Point mutants of a minibinder designed against an FeS cluster biogenesis domain-containing protein

The starting design was a helical minibinder of 84 residues, set against an FeS cluster biogenesis domain-containing protein from Gammaproteobacteria. All structures and binding effects described here were computed, not measured.

Target sequence: MISLTPEAAEHILDSAKQGNMANMPLRVAVTRREDGSFHYALGFDDIDRQDDHKFESEGIQIVVAPQSMELLTGTIIDYVDLDGSKEIIFINPNDPAQQ

Starting binder sequence: SNLSREERLRRLRESPEGKKKLDILPLALPVHGLEGPMTPEEYERDMARVRRVIADFSPEDQRFLIEMVEEYVEEARREYERRQ

Here is the predicted structure of the unmutated complex.
């Protein structure tokens, strides 16, 4: 399961409206780099892939490819103030950098 | 322009409008490129969204931002290929 906080969902929905991407699913992806670190990506994507995992959180449809799902299980996506600027973060129990 | 990428991005974020557009831009990127190849049609559809998000910047800044997105997409494709 992957979920959004209300804060993240509000930002994402506002961005979808302003970027004319309303009602598009939100794709969440992660890959492991050669040094073991996680590379996250988040973006609107209406490409329909048969094996995608699908979730809904805070009114947003979330899609995740099978290879990303293994690394993303239990992730909470939040929108927080980091040093005076709000940013999307991934709170992910599978990420070694977050242990 | 010969300004560093980081310095150019900082300048673009100085206005509230520029900051807002640069916060939206990552959500318009073709994220699935990390997970597989894109058709030319998928790529162009996604790049059309990117162009709309940045349309109010100057032509020089639009060119800079497009180059940055193209590099992101190419690196994502290469990372995918290395994992195959």
């Amino acid at each position: 399961m992957i979920s959004l906080t209300p804060e993240a969902a509000e930002h994402i929905l506002d961005s979808a409206k302003q970027g004319n991407m309303a009602n598009m699913p939100l794709r969440v992806a992660v890959t492991r780099r050669e040094d073991g670190s996680f590379h996250y990506a988040l973006g609107f994507d209406d490409i329909d892939r048969q094996d995608d995992h699908k979730f809904e959180s805070e009114g947003i449809q979330i899609v995740v490819a099978p290879q990303s799902m293994e690394l993303l299980t239990g992730t909470i996506i939040d929108y927080v103030d980091l040093d005076g600027s709000k940013e999307i973060i991934f709170i992910n129990p599978n990420d070694p950098a977050q242990q | 322009s010969n300004l560093s990428r980081e310095e150019r991005l900082r300048r673009l974020r100085e206005s509230p409008e520029g900051k807002k557009k640069l916060d939206i831009l990552p959500l318009a990127l073709p994220v699935h490129g990390l997970e597989g190849p894109m058709t030319p049609e998928e790529y162009e559809r996604d790049m059309a969204r990117v162009r709309r998000v940045i349309a109010d910047f100057s032509p020089e800044d639009q060119r800079f931002l497009i180059e940055m997105v193209e590099e992101y997409v190419e690196e994502a494709r290469r990372e995918y290929e290395r994992r195959q």

The binder's second helix laid I24 against target S15 and Q18, A28 against target M21, and L27 against target L42 and F44, with a main-chain hydrogen bond to F44. From the third helix, V31, H32 and L34 rested on the target's strands and an adjoining loop, while E35 formed a salt bridge with target R27. The fourth helix contributed E42, R45 and R49, and the fifth E79 and R83. Each mutant was built on, and compared with, the best design so far, termed the template. Mutations always refer to the binder.

Carrying E79W, the binder was predicted to bind about as well as the template. The glutamate had formed a salt bridge with target R33 and a hydrogen bond with H39, whereas tryptophan only grazed target T31. These polar links therefore appeared dispensable, and the template was kept.

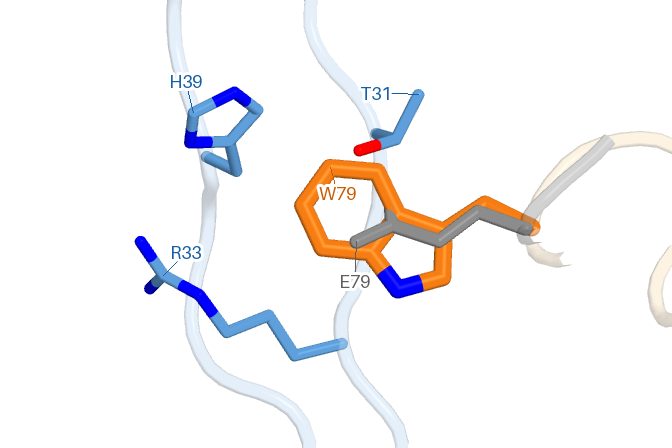
E79W with target T31, R33 and H39; in all close-ups the old side chain is gray, the new one orange and target residues blue. These views use one predicted model apiece and draw its polar contacts as dashes; a bond that most other predictions lack is treated as absent in the text.

For L27M, the computed effect on binding was essentially null. The flexible methionine preserved leucine's contacts with target L42 and F44 and also reached I12, while binder L34 lost touch with target H39. This hydrophobic patch seemed to accept either side chain, and leucine stayed.

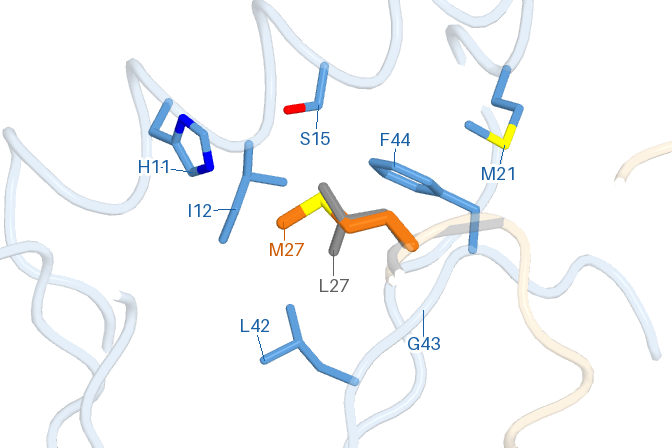
L27M with target H11, I12, S15, M21, L42, G43 and F44.

Introduced together, K19D+L34G were a predicted setback for binding. K19 had made no persistent target contact, while L34 had leaned on target T31 and H39. The mutant could not be placed on the target with confidence. Glycine may have cost both packing and helix stability, but the charge reversal could also have been responsible.

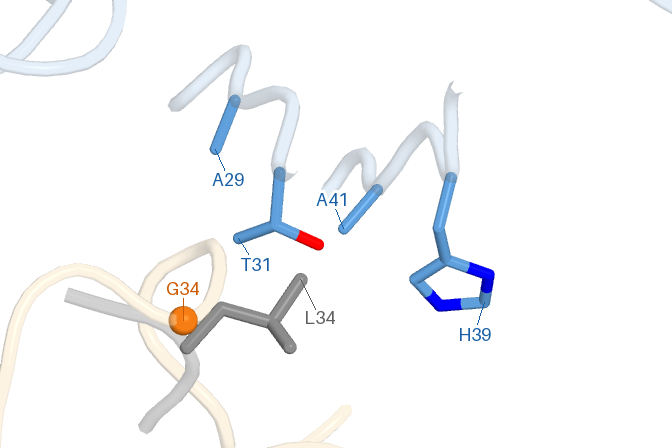
L34G with target A29, T31, H39 and A41.

With R49K, predicted binding improved. Binder R49 had lain against target M21 and M24. Lysine retained M24 and donated a hydrogen bond to the backbone of target F44, although binder E35 lost its salt bridge with target R27. The compact amine may have suited that backbone carbonyl better than arginine's broad guanidinium group. This mutant became the template.

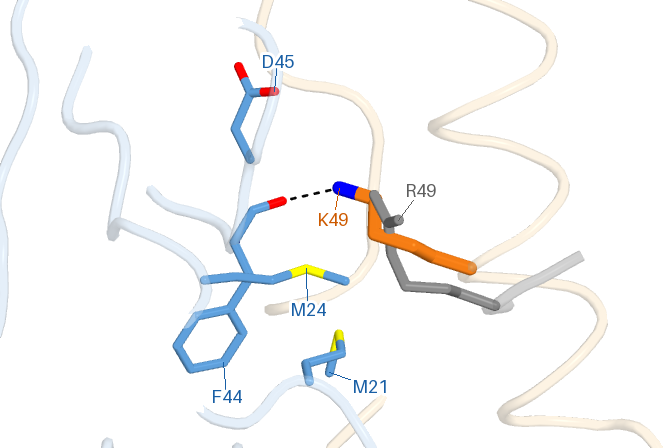
R49K with target M21, M24, F44 and D45.

The I24V+L34Q mutant looked like a worse binder than the template in the predictions. I24 had spanned target S15, Q18 and G19, but the shorter valine reached only S15. At position 34, glutamine replaced packing against target H39 with a hydrogen bond. Either loss of nonpolar contact could have contributed, and neither mutation was kept.

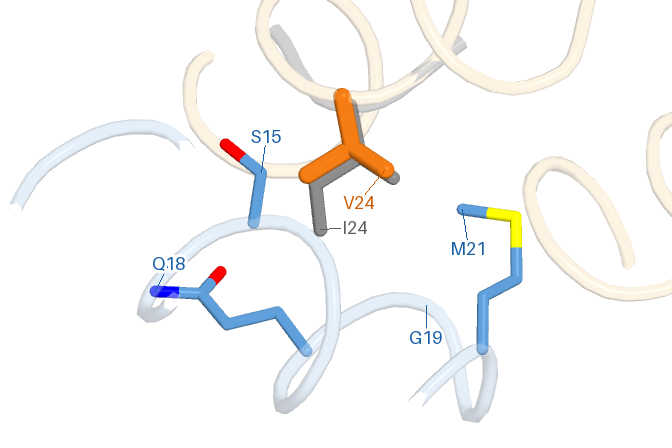
I24V with target S15, Q18, G19 and M21.

Bearing I24T+A28G, the binder was expected to bind less well than the template. Threonine, like valine, touched only target S15, and removing the methyl group of A28 left little contact with target M21. Both mutations thinned the nonpolar face of the second helix, a plausible cause, though their effects were not separated.

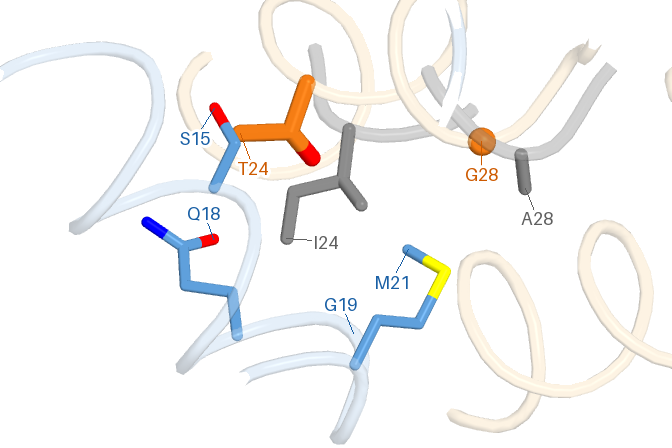
I24T+A28G with target S15, Q18, G19 and M21.

The L27M+M68L pair had no clear effect on computed binding. Methionine again added target I12 to the contacts with L42 and F44, and position 68, in the fifth helix, made no lasting target contact as either residue. This agreed with the earlier result for L27M alone, and the template was unchanged.

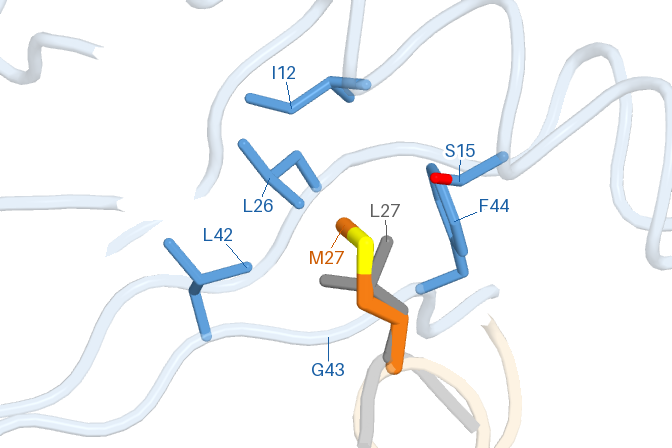
L27M with target I12, S15, L26, L42, G43 and F44.

In this binder, I24M+E42D was a step backward for predicted binding. Methionine held target S15 and Q18 but not G19. The shorter aspartate still touched target I47 but lost the salt bridge that E42 had made with target R49. Binder K49 also slipped off target M24. Either mutation may have been the cause, and both were dropped.

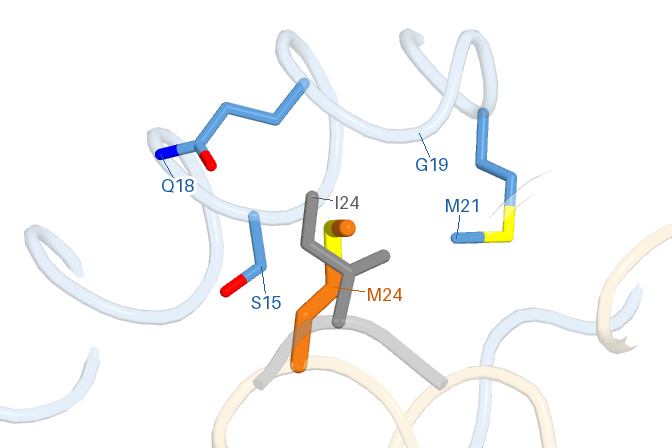
I24M with target S15, Q18, G19 and M21.

With L27F+Y72F, modelled binding strengthened. The ring at position 27 kept the contacts with target L42 and F44 and extended to I12 and S15. Y72 had only brushed target A41, and F72 made no persistent contact. Elsewhere, binder E35 regained its salt bridge with target R27, while binder E42 lost its bridge with target R49. Fuller coverage of the hydrophobic patch may have helped, but so may removal of the hydroxyl at position 72. Both mutations entered the template.

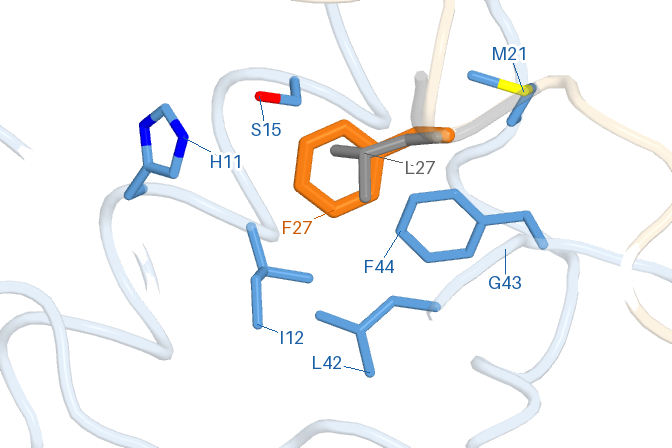
L27F with target H11, I12, S15, M21, L42, G43 and F44.

The F27Y+M38L mutant appeared, by prediction, to be a poorer binder than the template. Tyrosine retained all of phenylalanine's contacts and added target L26, while loop position 38 had no stable contact before or after. Placing a hydroxyl among nonpolar side chains may have been costly, although an indirect effect of M38L could not be excluded.

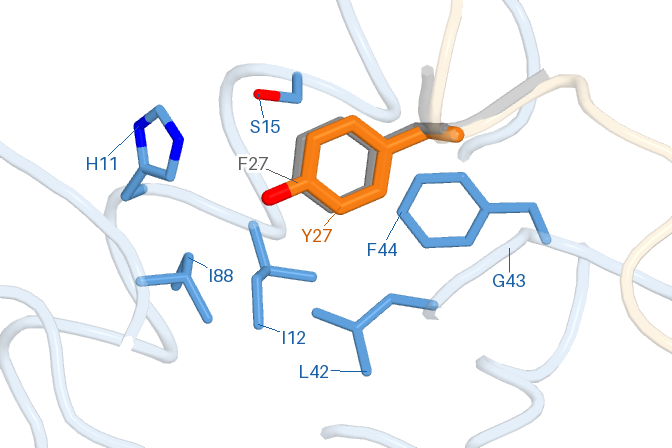
F27Y with target H11, I12, S15, L42, G43, F44 and I88.

Carrying K20L+K49Q, the binder was predicted to bind far worse than the template. Leucine rested on target Q18, as K20 had. Glutamine kept K49's contact with target M21 and its hydrogen bond to the F44 backbone, but lost M24. These small differences hardly explained so large a drop. The removal of two positive charges facing an acidic target may have mattered, particularly at position 49, near target D45.

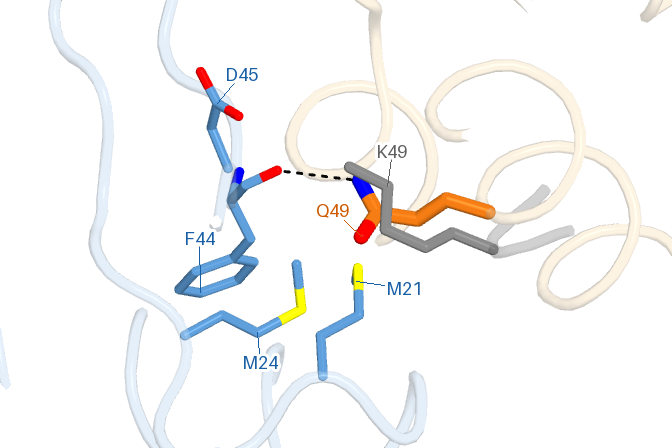
K49Q with target M21, M24, F44 and D45.

For I24L, the computed effect on binding was unfavorable. In this template isoleucine touched only target Q18, and leucine added S15. However, binder A28 and K49 both lost contact with target M21, and binder V31 with target G43. Since the two residues are isomers, shape was the likely issue, with leucine perhaps unsettling its neighbors. Isoleucine was retained.

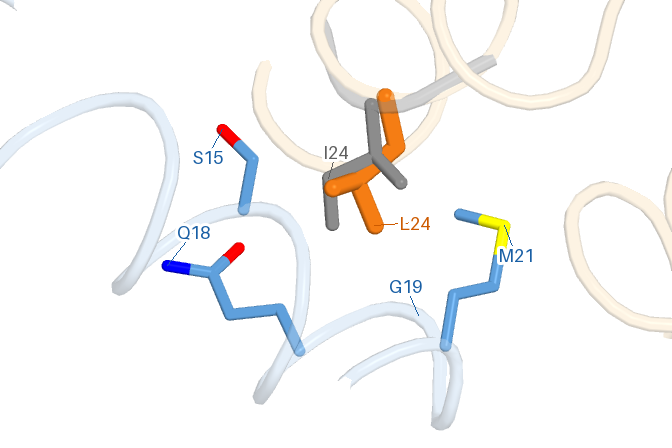
I24L with target S15, Q18, G19 and M21.

Introduced into the template, P26A+F27L was a predicted improvement for binding. Position 26 only skimmed target L42 as either residue, and the restored leucine held target I12, L42 and F44 while giving up S15. New links appeared farther away: binder R13 formed a salt bridge with target E87, and binder K19 made hydrogen bonds to target Y79 and the K86 backbone. Replacing proline, which cannot donate a helical hydrogen bond, may have let the second helix settle differently, but P26A was not tested alone. The pair was carried forward.

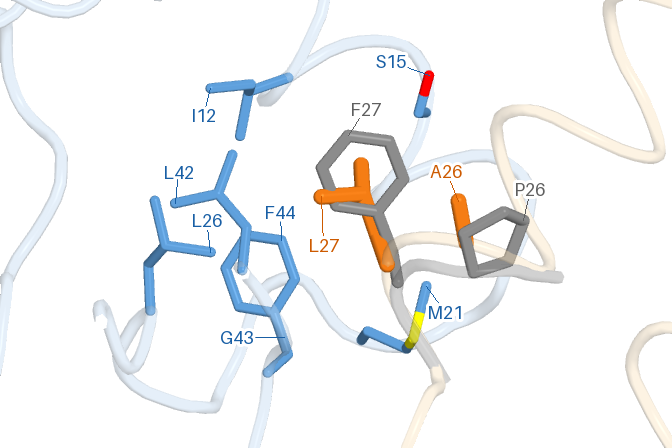
P26A+F27L with target I12, S15, M21, L26, L42, G43 and F44.

With K20Q, predicted binding was largely unaffected. Glutamine lay against target Q18 as lysine had, and binder D23 gained a hydrogen bond to target H11. A positive charge thus seemed unnecessary here, which hinted that the earlier large drop came from K49Q or from leucine itself at position 20. The template kept K20.

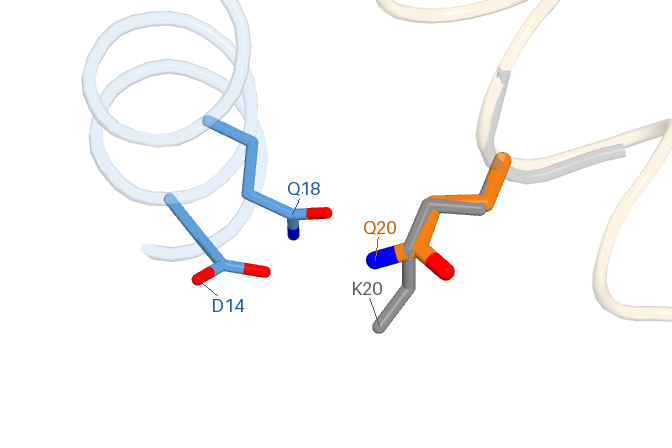
K20Q with target D14 and Q18.

The R13L+L27Y mutant was modelled as a weaker binder than the template. Leucine at position 13 could not maintain the salt bridge to target E87. Tyrosine kept the contacts of L27, added target S15 and H11, and formed a hydrogen bond with the latter, but binder K19 lost its bonds to target Y79 and K86. The lost polar links may have outweighed the added packing.

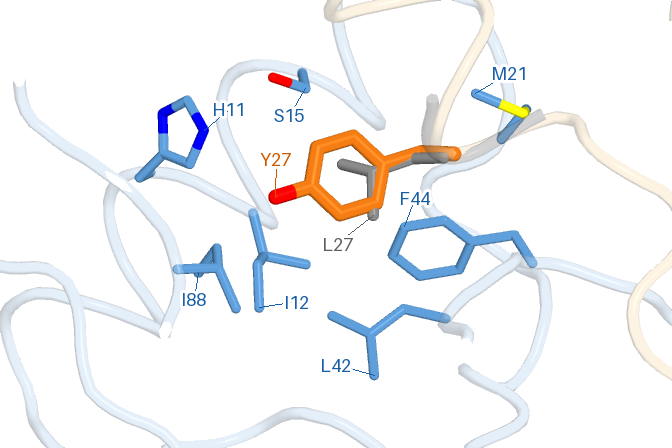
L27Y with target H11, I12, S15, M21, L42, F44 and I88.

With L27Y+E42D in place, the binder was expected to bind worse than the template. Tyrosine again reached target H11 and S15, and aspartate touched target I47 as glutamate had. The links from binder R13 and K19 disappeared even though neither was mutated. This suggested that the bulkier tyrosine shifted the binder away from target Y79, K86 and E87, although E42D may have contributed.

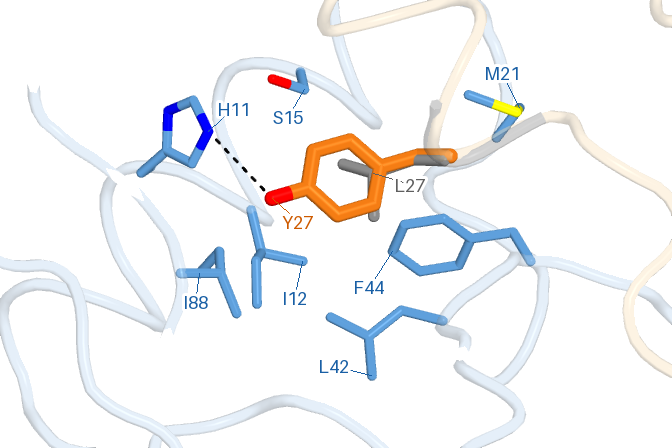
L27Y with target H11, I12, S15, M21, L42, F44 and I88.

The best design overall was the template obtained with P26A+F27L, which differed from the start by P26A+R49K+Y72F. It was predicted to bind far better than the starting design, and its interface was modelled with confidence.

Final binder sequence: SNLSREERLRRLRESPEGKKKLDILALALPVHGLEGPMTPEEYERDMAKVRRVIADFSPEDQRFLIEMVEEFVEEARREYERRQ

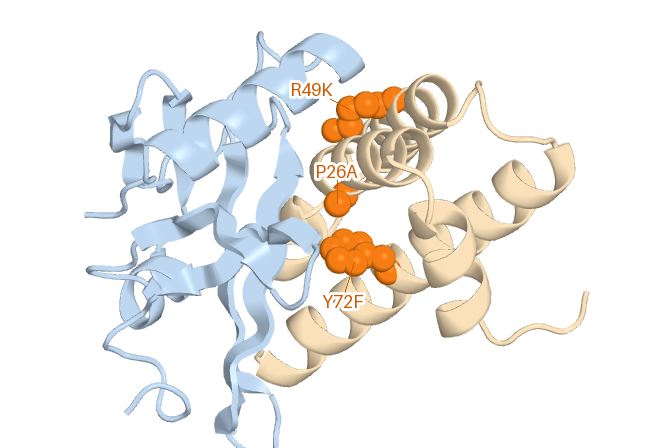
The final complex, with the target pale blue, the binder pale orange and side chains that differ from the start as orange spheres.

The predictions favored a nonpolar face on the binder's second helix. Position 27 suited leucine, methionine or phenylalanine against target I12, L42 and F44, each preserving the main-chain hydrogen bond to F44. Position 24 preferred isoleucine against target S15 and Q18, and A28, V31 and L34 continued the packing across the target surface. Around this core, the models favored lysine at position 49, bonded to the target F44 backbone, the only gain traced to a single mutation. A26 and F72 each arrived in a favorable pair, and the best design used R13 and K19 to reach target E87, Y79 and K86. Positions 20 and 79 tolerated glutamine and tryptophan, respectively.

The predictions argued against replacing I24, even with leucine. They also disfavored tyrosine at 27, glycine at 28 or 34, aspartate at 42 and loss of the positive charge at 49, although these were seen only alongside other mutations. Additional contacts at a mutated position did not by themselves improve predicted binding, and the neighboring interactions appeared to matter as much.